Mutating a nanobody against a putative URI-domain endonuclease

The target, a putative endonuclease containing a URI domain: MYTVYAIKSTVANRIYVGFTSDLKRRMREHNSGKTKSTKGFMPWKLIFTEEVEPRVLARIREKYWKSGIGKKKLKSLISDL

The starting binder, a nanobody: QVQLQESGGGLVQPGGSLRLSCAASGLISSIIYMSWYRQAPGKERELVATTYARGDITQYADSVKGRFTISRDNAKNTVSLQMNSLKPEDTAVYYCNLLRNYGTDIDEYWGQGTQVTVSS

The site centres on a target strand running from Trp44 to Glu51, flanked by helices bearing Leu23, Lys24, Met27 and Asn31, and Trp65, Lys73 and Leu77. Numbering is sequential along each chain, without an antibody scheme. All structures and outcomes here are computed, and none is a laboratory measurement.

Every mutation is in the binder. Each mutant is built on, and compared with, the incumbent, the best design so far.

1. In CDR2, Tyr52 lies against target Phe48 and Leu77 and hydrogen-bonds to the backbone of Thr49. Is a colleague right that Y52V weakens binding? Prediction: Yes, greatly. The mutant has no reliable modelled pose, so its contacts cannot be read. Valine is probably too short to cover this hydrophobic patch.

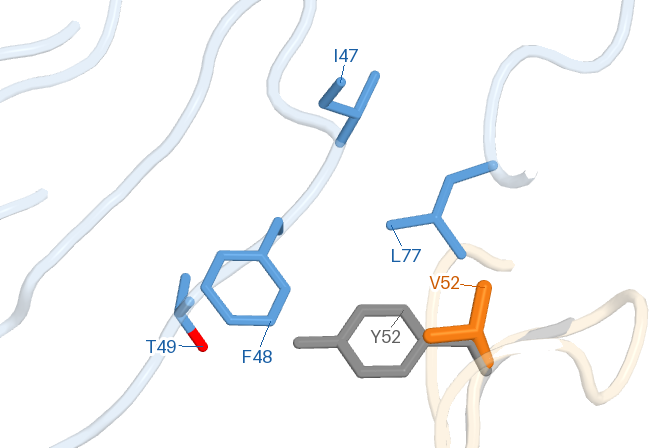
Y52V laid onto the earlier design's pose near target Phe48, Thr49 and Leu77, with the old side chain gray, the new one orange and target residues blue. The close-ups each come from a single predicted structure, whose polar contacts are dashed; some don't hold up in repeat predictions, and the text doesn't count them.

2. In CDR1, Tyr33 rests on target Thr49 and hydrogen-bonds to it. Does Y33K gain or lose affinity? Prediction: It gains, and becomes the incumbent. Lys33 bonds to both the side chain and backbone of Thr49, which suggests that a flexible donor suits this spot. Binder Ile57 picks up target Lys73, while binder Gln59 gives up its own bond to the Thr49 backbone.

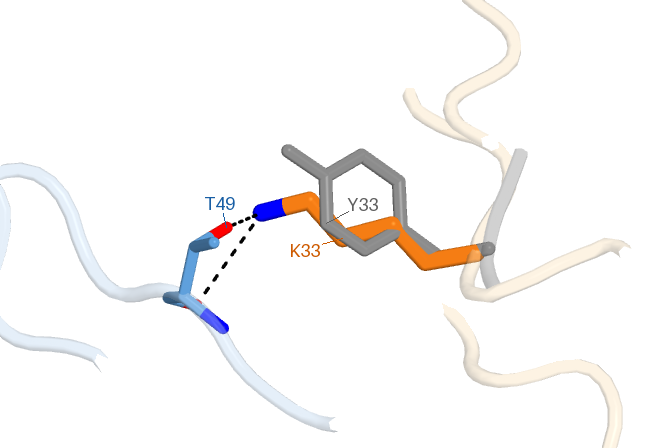
Y33K beside target Thr49.

3. In CDR3, Asn101 touches target Lys45 and bonds to the Leu46 backbone. What affinity change is expected from N101Q? Prediction: A decrease. Gln101 adds a bond to the target's Trp44 backbone, but binder Gly103 and Thr104 lose their bonds to target Lys45 and Asn31, and binder Ile106 leaves Leu23. The extra methylene may displace the loop.

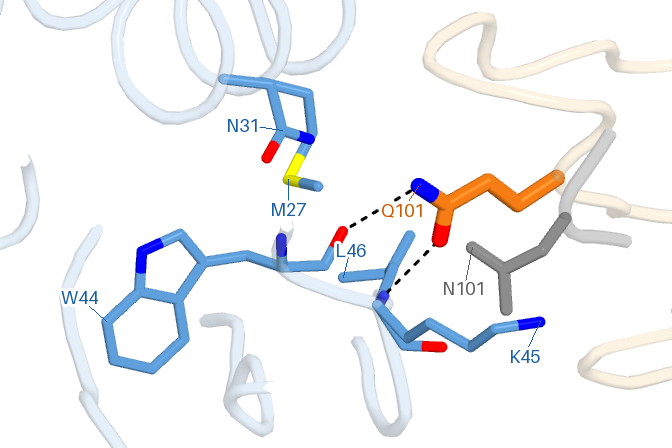
N101Q among target Met27, Asn31, Trp44, Lys45 and Leu46.

4. Besides Tyr52 on target Phe48 and Leu77, Y52L/T104A/I106L changes two CDR3 residues: Thr104, whose backbone bonds to target Asn31, and Ile106, nestled against target Leu23, Lys24, Met27 and Leu46. Does the binder attach better? Prediction: No, about as before, so the incumbent stays. Ala104 and Leu106 preserve the old contacts, while Leu52 keeps only Phe48. Binder Lys33 trades its Thr49 backbone bond for a salt bridge with target Glu51. Gains and losses may cancel.

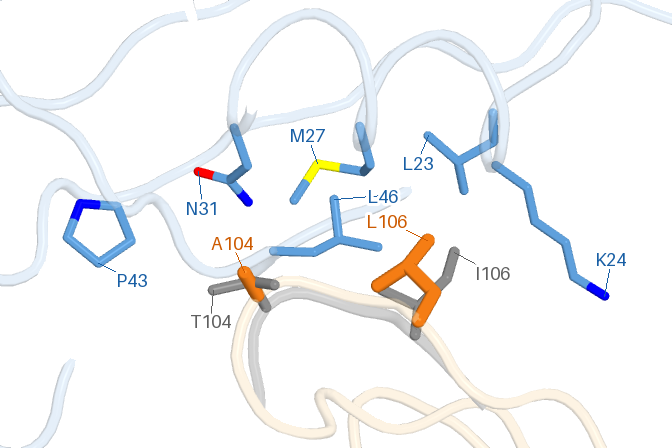
I106L and T104A near target Leu23, Lys24, Met27, Asn31 and Leu46.

5. Lys33 holds target Thr49, Ala53 in CDR2 has no steady partner, and Leu99 in CDR3 grazes target Leu46 and Thr49. Would K33R/A53I/L99I bind any differently? Prediction: Yes, more weakly. Arg33 forms a salt bridge with target Glu51 but lacks the Thr49 backbone bond, and neither isoleucine adds a contact. That lost bond may matter, though the three mutations cannot be separated.

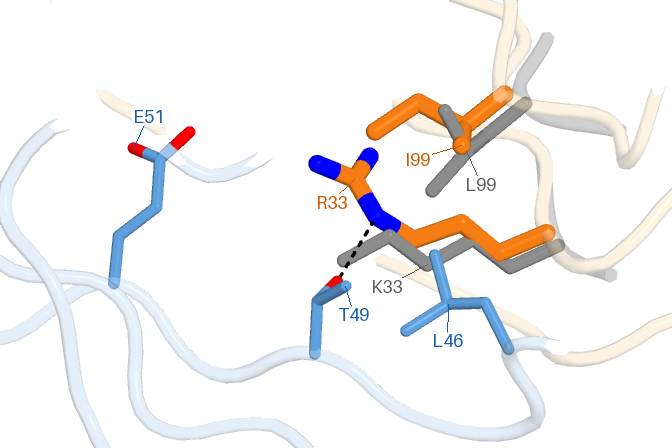
K33R and L99I near target Leu46, Thr49 and Glu51.

6. Ile106 covers target Leu23, Lys24, Met27 and Leu46. Tighter or looser binding after I106L alone? Prediction: Looser. Leu106 reaches only Leu23 and Leu46, and binder Lys33 and Thr104 each lose a hydrogen bond. Leucine kept all four partners in mutant 4, so its fit seems to depend on the other residues present.

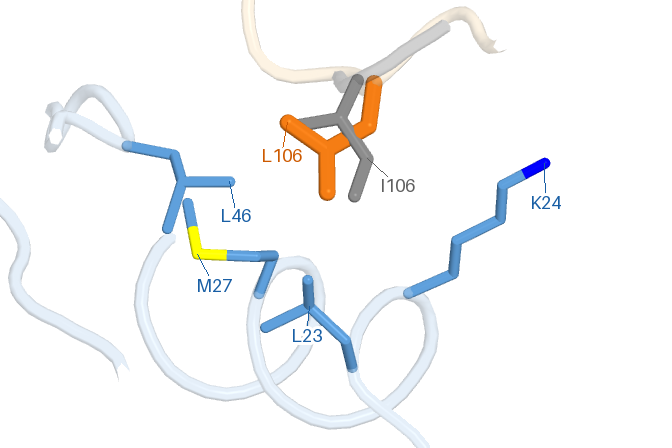
I106L facing target Leu23, Lys24, Met27 and Leu46.

7. In CDR2, Ile57 touches target Trp65, Lys73 and Leu77. Is it true that I57L binds more poorly? Prediction: No, it binds more strongly and takes over as incumbent. Leu57 sits against target Phe48 and Leu77. Moving the branch point farther from the backbone plausibly fits this hydrophobic patch better.

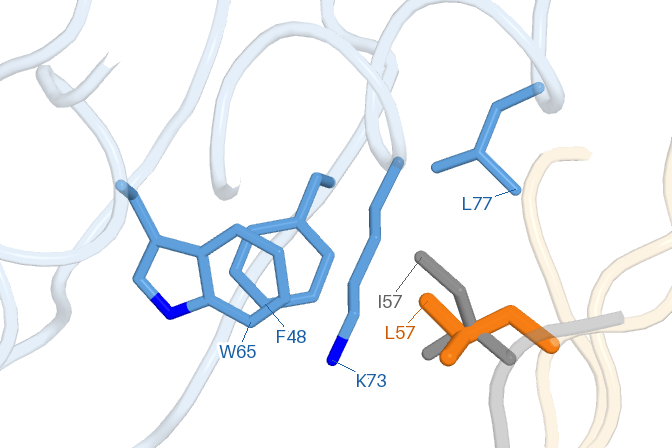
I57L among target Phe48, Trp65, Lys73 and Leu77.

8. Ser30 in CDR1 and Tyr102 in CDR3 have no steady partners, while Ile106 occupies the target's Leu23, Lys24, Met27 and Leu46 patch. Does S30D/Y102S/I106Y gain or lose affinity? Prediction: It gains, and all three mutations are carried forward. Tyr106 keeps those partners and adds a backbone bond to Lys24, which also forms a salt bridge with binder Asp105. Asp30 just brushes target Lys45, and Ser102 stays free. The gain may arise around Lys24, but no mutation is isolated.

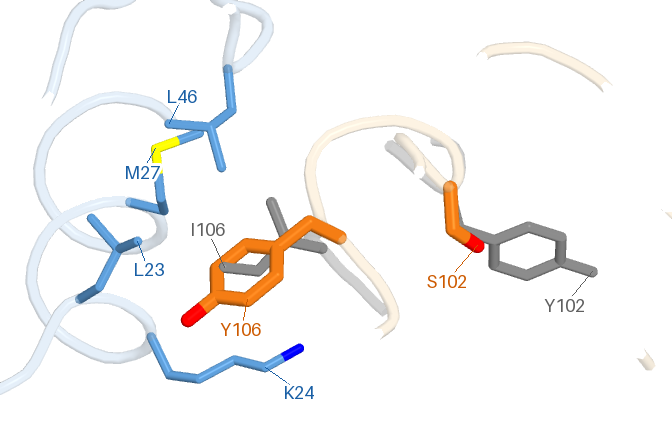
I106Y and Y102S with target Leu23, Lys24, Met27 and Leu46.

9. Asp30 skims target Lys45, Ile32 in CDR1 lies on target Leu46 and Ile47, and Leu57 now meets target Phe48, Trp65 and Leu77. How should D30S/I32V/L57F change affinity? Prediction: It decreases. Phe57 keeps the same partners, but Ser30 has none, and Val32 loses Leu46, although binder Leu99 moves against it. Thinner packing at 32, lost charge or crowding at 57 could each contribute.

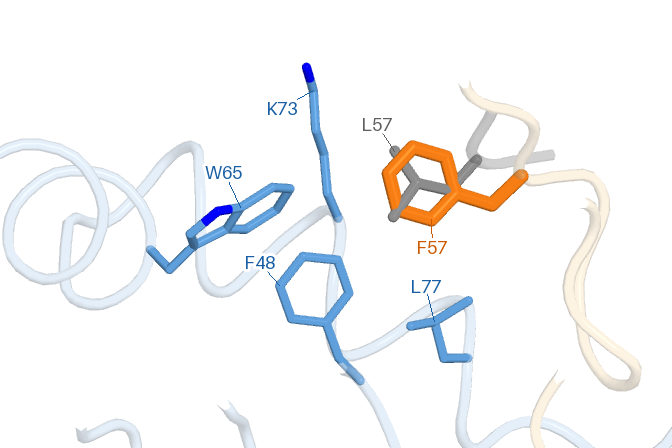
L57F among target Phe48, Trp65, Lys73 and Leu77.

10. Thr104 leans on target Asn31 and bonds to it through its own backbone. Could you say whether T104I improves attachment? Prediction: No, it is about the same. Ile104 keeps both interactions and also touches target Pro43. A backbone bond needs no particular side chain, which may explain the tolerance.

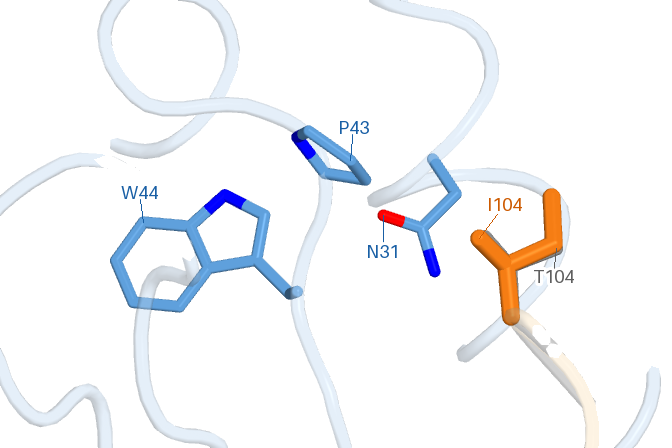
T104I near target Asn31, Pro43 and Trp44.

11. Lys33 bonds to target Thr49, Asn101 bonds to the target's Leu46 backbone, and Gly103 lightly touches target Lys45. Would K33E/N101D/G103Q make a difference? Prediction: Yes, binding is far weaker. No dependable pose emerges. The carboxylates cannot donate hydrogen bonds as the old side chains could, and glutamine may restrict the loop, but the cause is unresolved.

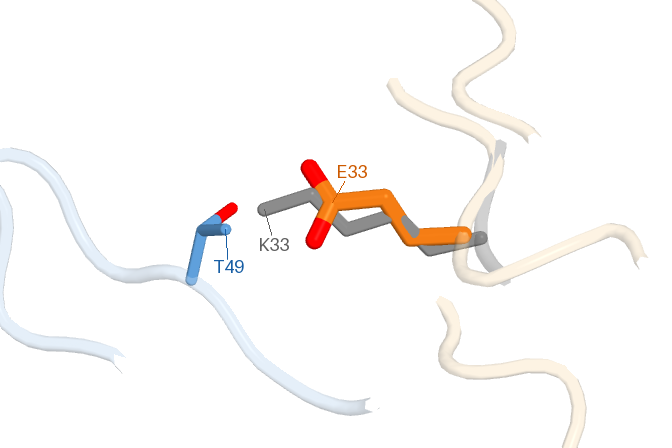
K33E laid onto the earlier design's pose beside target Thr49.

12. Thr104 still sits on target Asn31. Tighter or looser after T104S? Prediction: Neither, really. Ser104 retains the packing and the backbone bond, so threonine's methyl group appears dispensable.

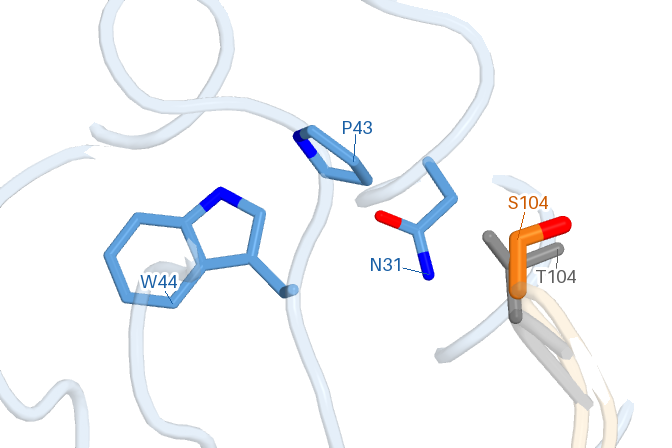
T104S near target Asn31, Pro43 and Trp44.

13. Tyr52 covers target Phe48 and Leu77 and bonds to the Thr49 backbone. Is a colleague right to expect poorer binding from Y52F? Prediction: No, binding is comparable. Phe52 keeps the packing without the bond, and binder framework residue Tyr37 gains a hydrogen bond to target Glu51. Hydrophobic bulk seems to matter more here than the hydroxyl.

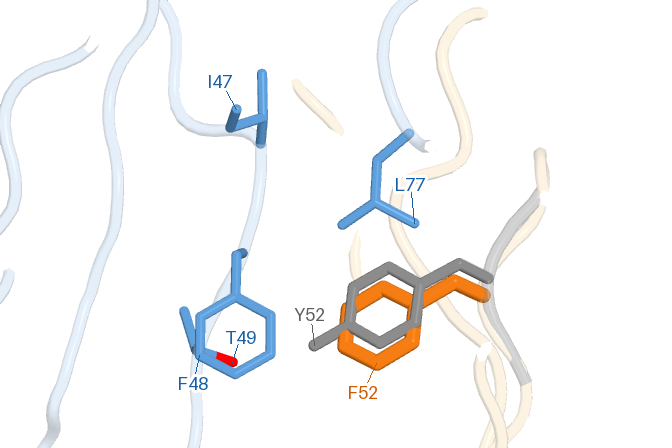
Y52F near target Ile47, Phe48, Thr49 and Leu77.

14. In CDR2, Gly55 makes only glancing contact with target Ser76. Does G55L gain or lose affinity? Prediction: It loses a great deal. Leu55 contacts target Leu77 while binder Tyr52 loses it, and a new salt bridge between binder Asp30 and target Lys45 does not compensate. The loop may need glycine's small size or backbone freedom.

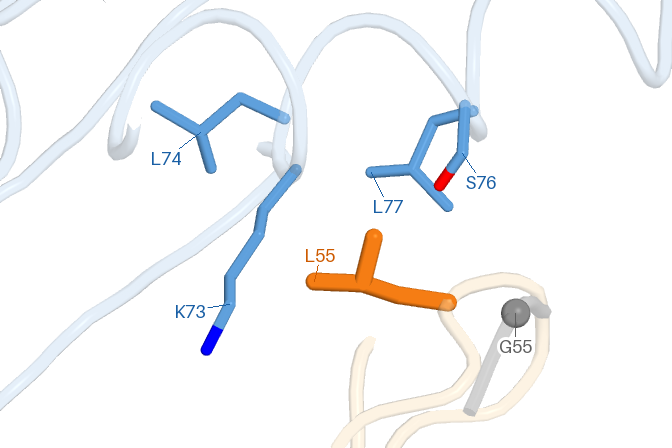
G55L near target Lys73, Leu74, Ser76 and Leu77.

15. Asp30 is close to target Lys45, Leu57 meets target Phe48, Trp65 and Leu77, and Tyr106 covers the target's Leu23 patch. What is expected of D30E/L57I/Y106R? Prediction: A large decrease in affinity. Glu30 forms a salt bridge with Lys45 and Ile57 adds target Lys73, but Arg106 loses Leu23 and Lys24, and binder Lys33 and Thr104 each drop a hydrogen bond. Arginine probably suits a greasy patch beside a lysine poorly, and the mutant also undoes the favorable I57L.

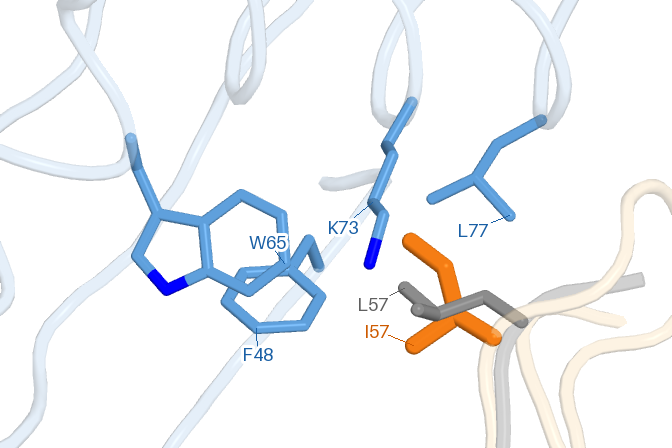
L57I among target Phe48, Trp65, Lys73 and Leu77.

16. Tyr52 lies on target Phe48 and Leu77, Arg54 in CDR2 touches target Leu77 and bonds to the Ser79 backbone, and Leu99 grazes the target strand. Does the binder attach better after Y52W/R54K/L99Y? Prediction: No, much as before. Trp52 keeps the packing and shifts its bond from the target's Thr49 backbone to that of Ile47. Lys54 touches target Leu77 and Asp80, and Tyr99 remains marginal. The swaps apparently preserve the essential chemistry.

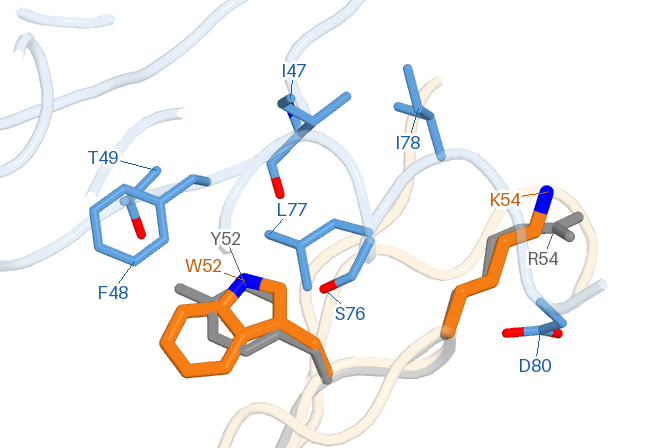
R54K and Y52W near target Ile47, Phe48, Thr49, Leu77 and Asp80.

The best design overall is mutant 8, carrying S30D/Y33K/I57L/Y102S/I106Y. It has a confidently modelled interface and is predicted to bind far better than the start.

Its sequence: QVQLQESGGGLVQPGGSLRLSCAASGLISDIIKMSWYRQAPGKERELVATTYARGDLTQYADSVKGRFTISRDNAKNTVSLQMNSLKPEDTAVYYCNLLRNSGTDYDEYWGQGTQVTVSS

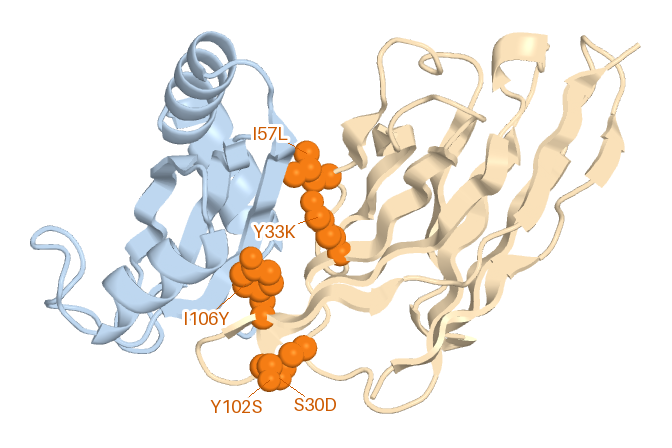
The final complex, with the target pale blue, the binder pale orange and side chains that differ from the start as orange spheres.

What does this target want? Along its strand, the predictions favor well-placed hydrogen-bond donors: binder Lys33 for Thr49, and the short Asn101 for the Leu46 backbone, with Ile32 covering Leu46 and Ile47. The target's Phe48 and Leu77 patch favors a large hydrophobic residue at binder position 52, leucine at 57 and glycine at 55. The patch around target Leu23, Met27 and Leu46 takes binder Tyr106 well, with neighbouring Asp105 paired to target Lys24, although that gain came in a combined mutant. Binder position 104 works through its backbone and tolerates varied side chains.

The predictions argue against valine at binder position 52, bulk at 55 and a longer amide at 101. From combined mutants only, they also discourage acids at 33 and 101 and arginine at 106. An added contact or salt bridge is no assurance of better predicted binding when existing interactions give way.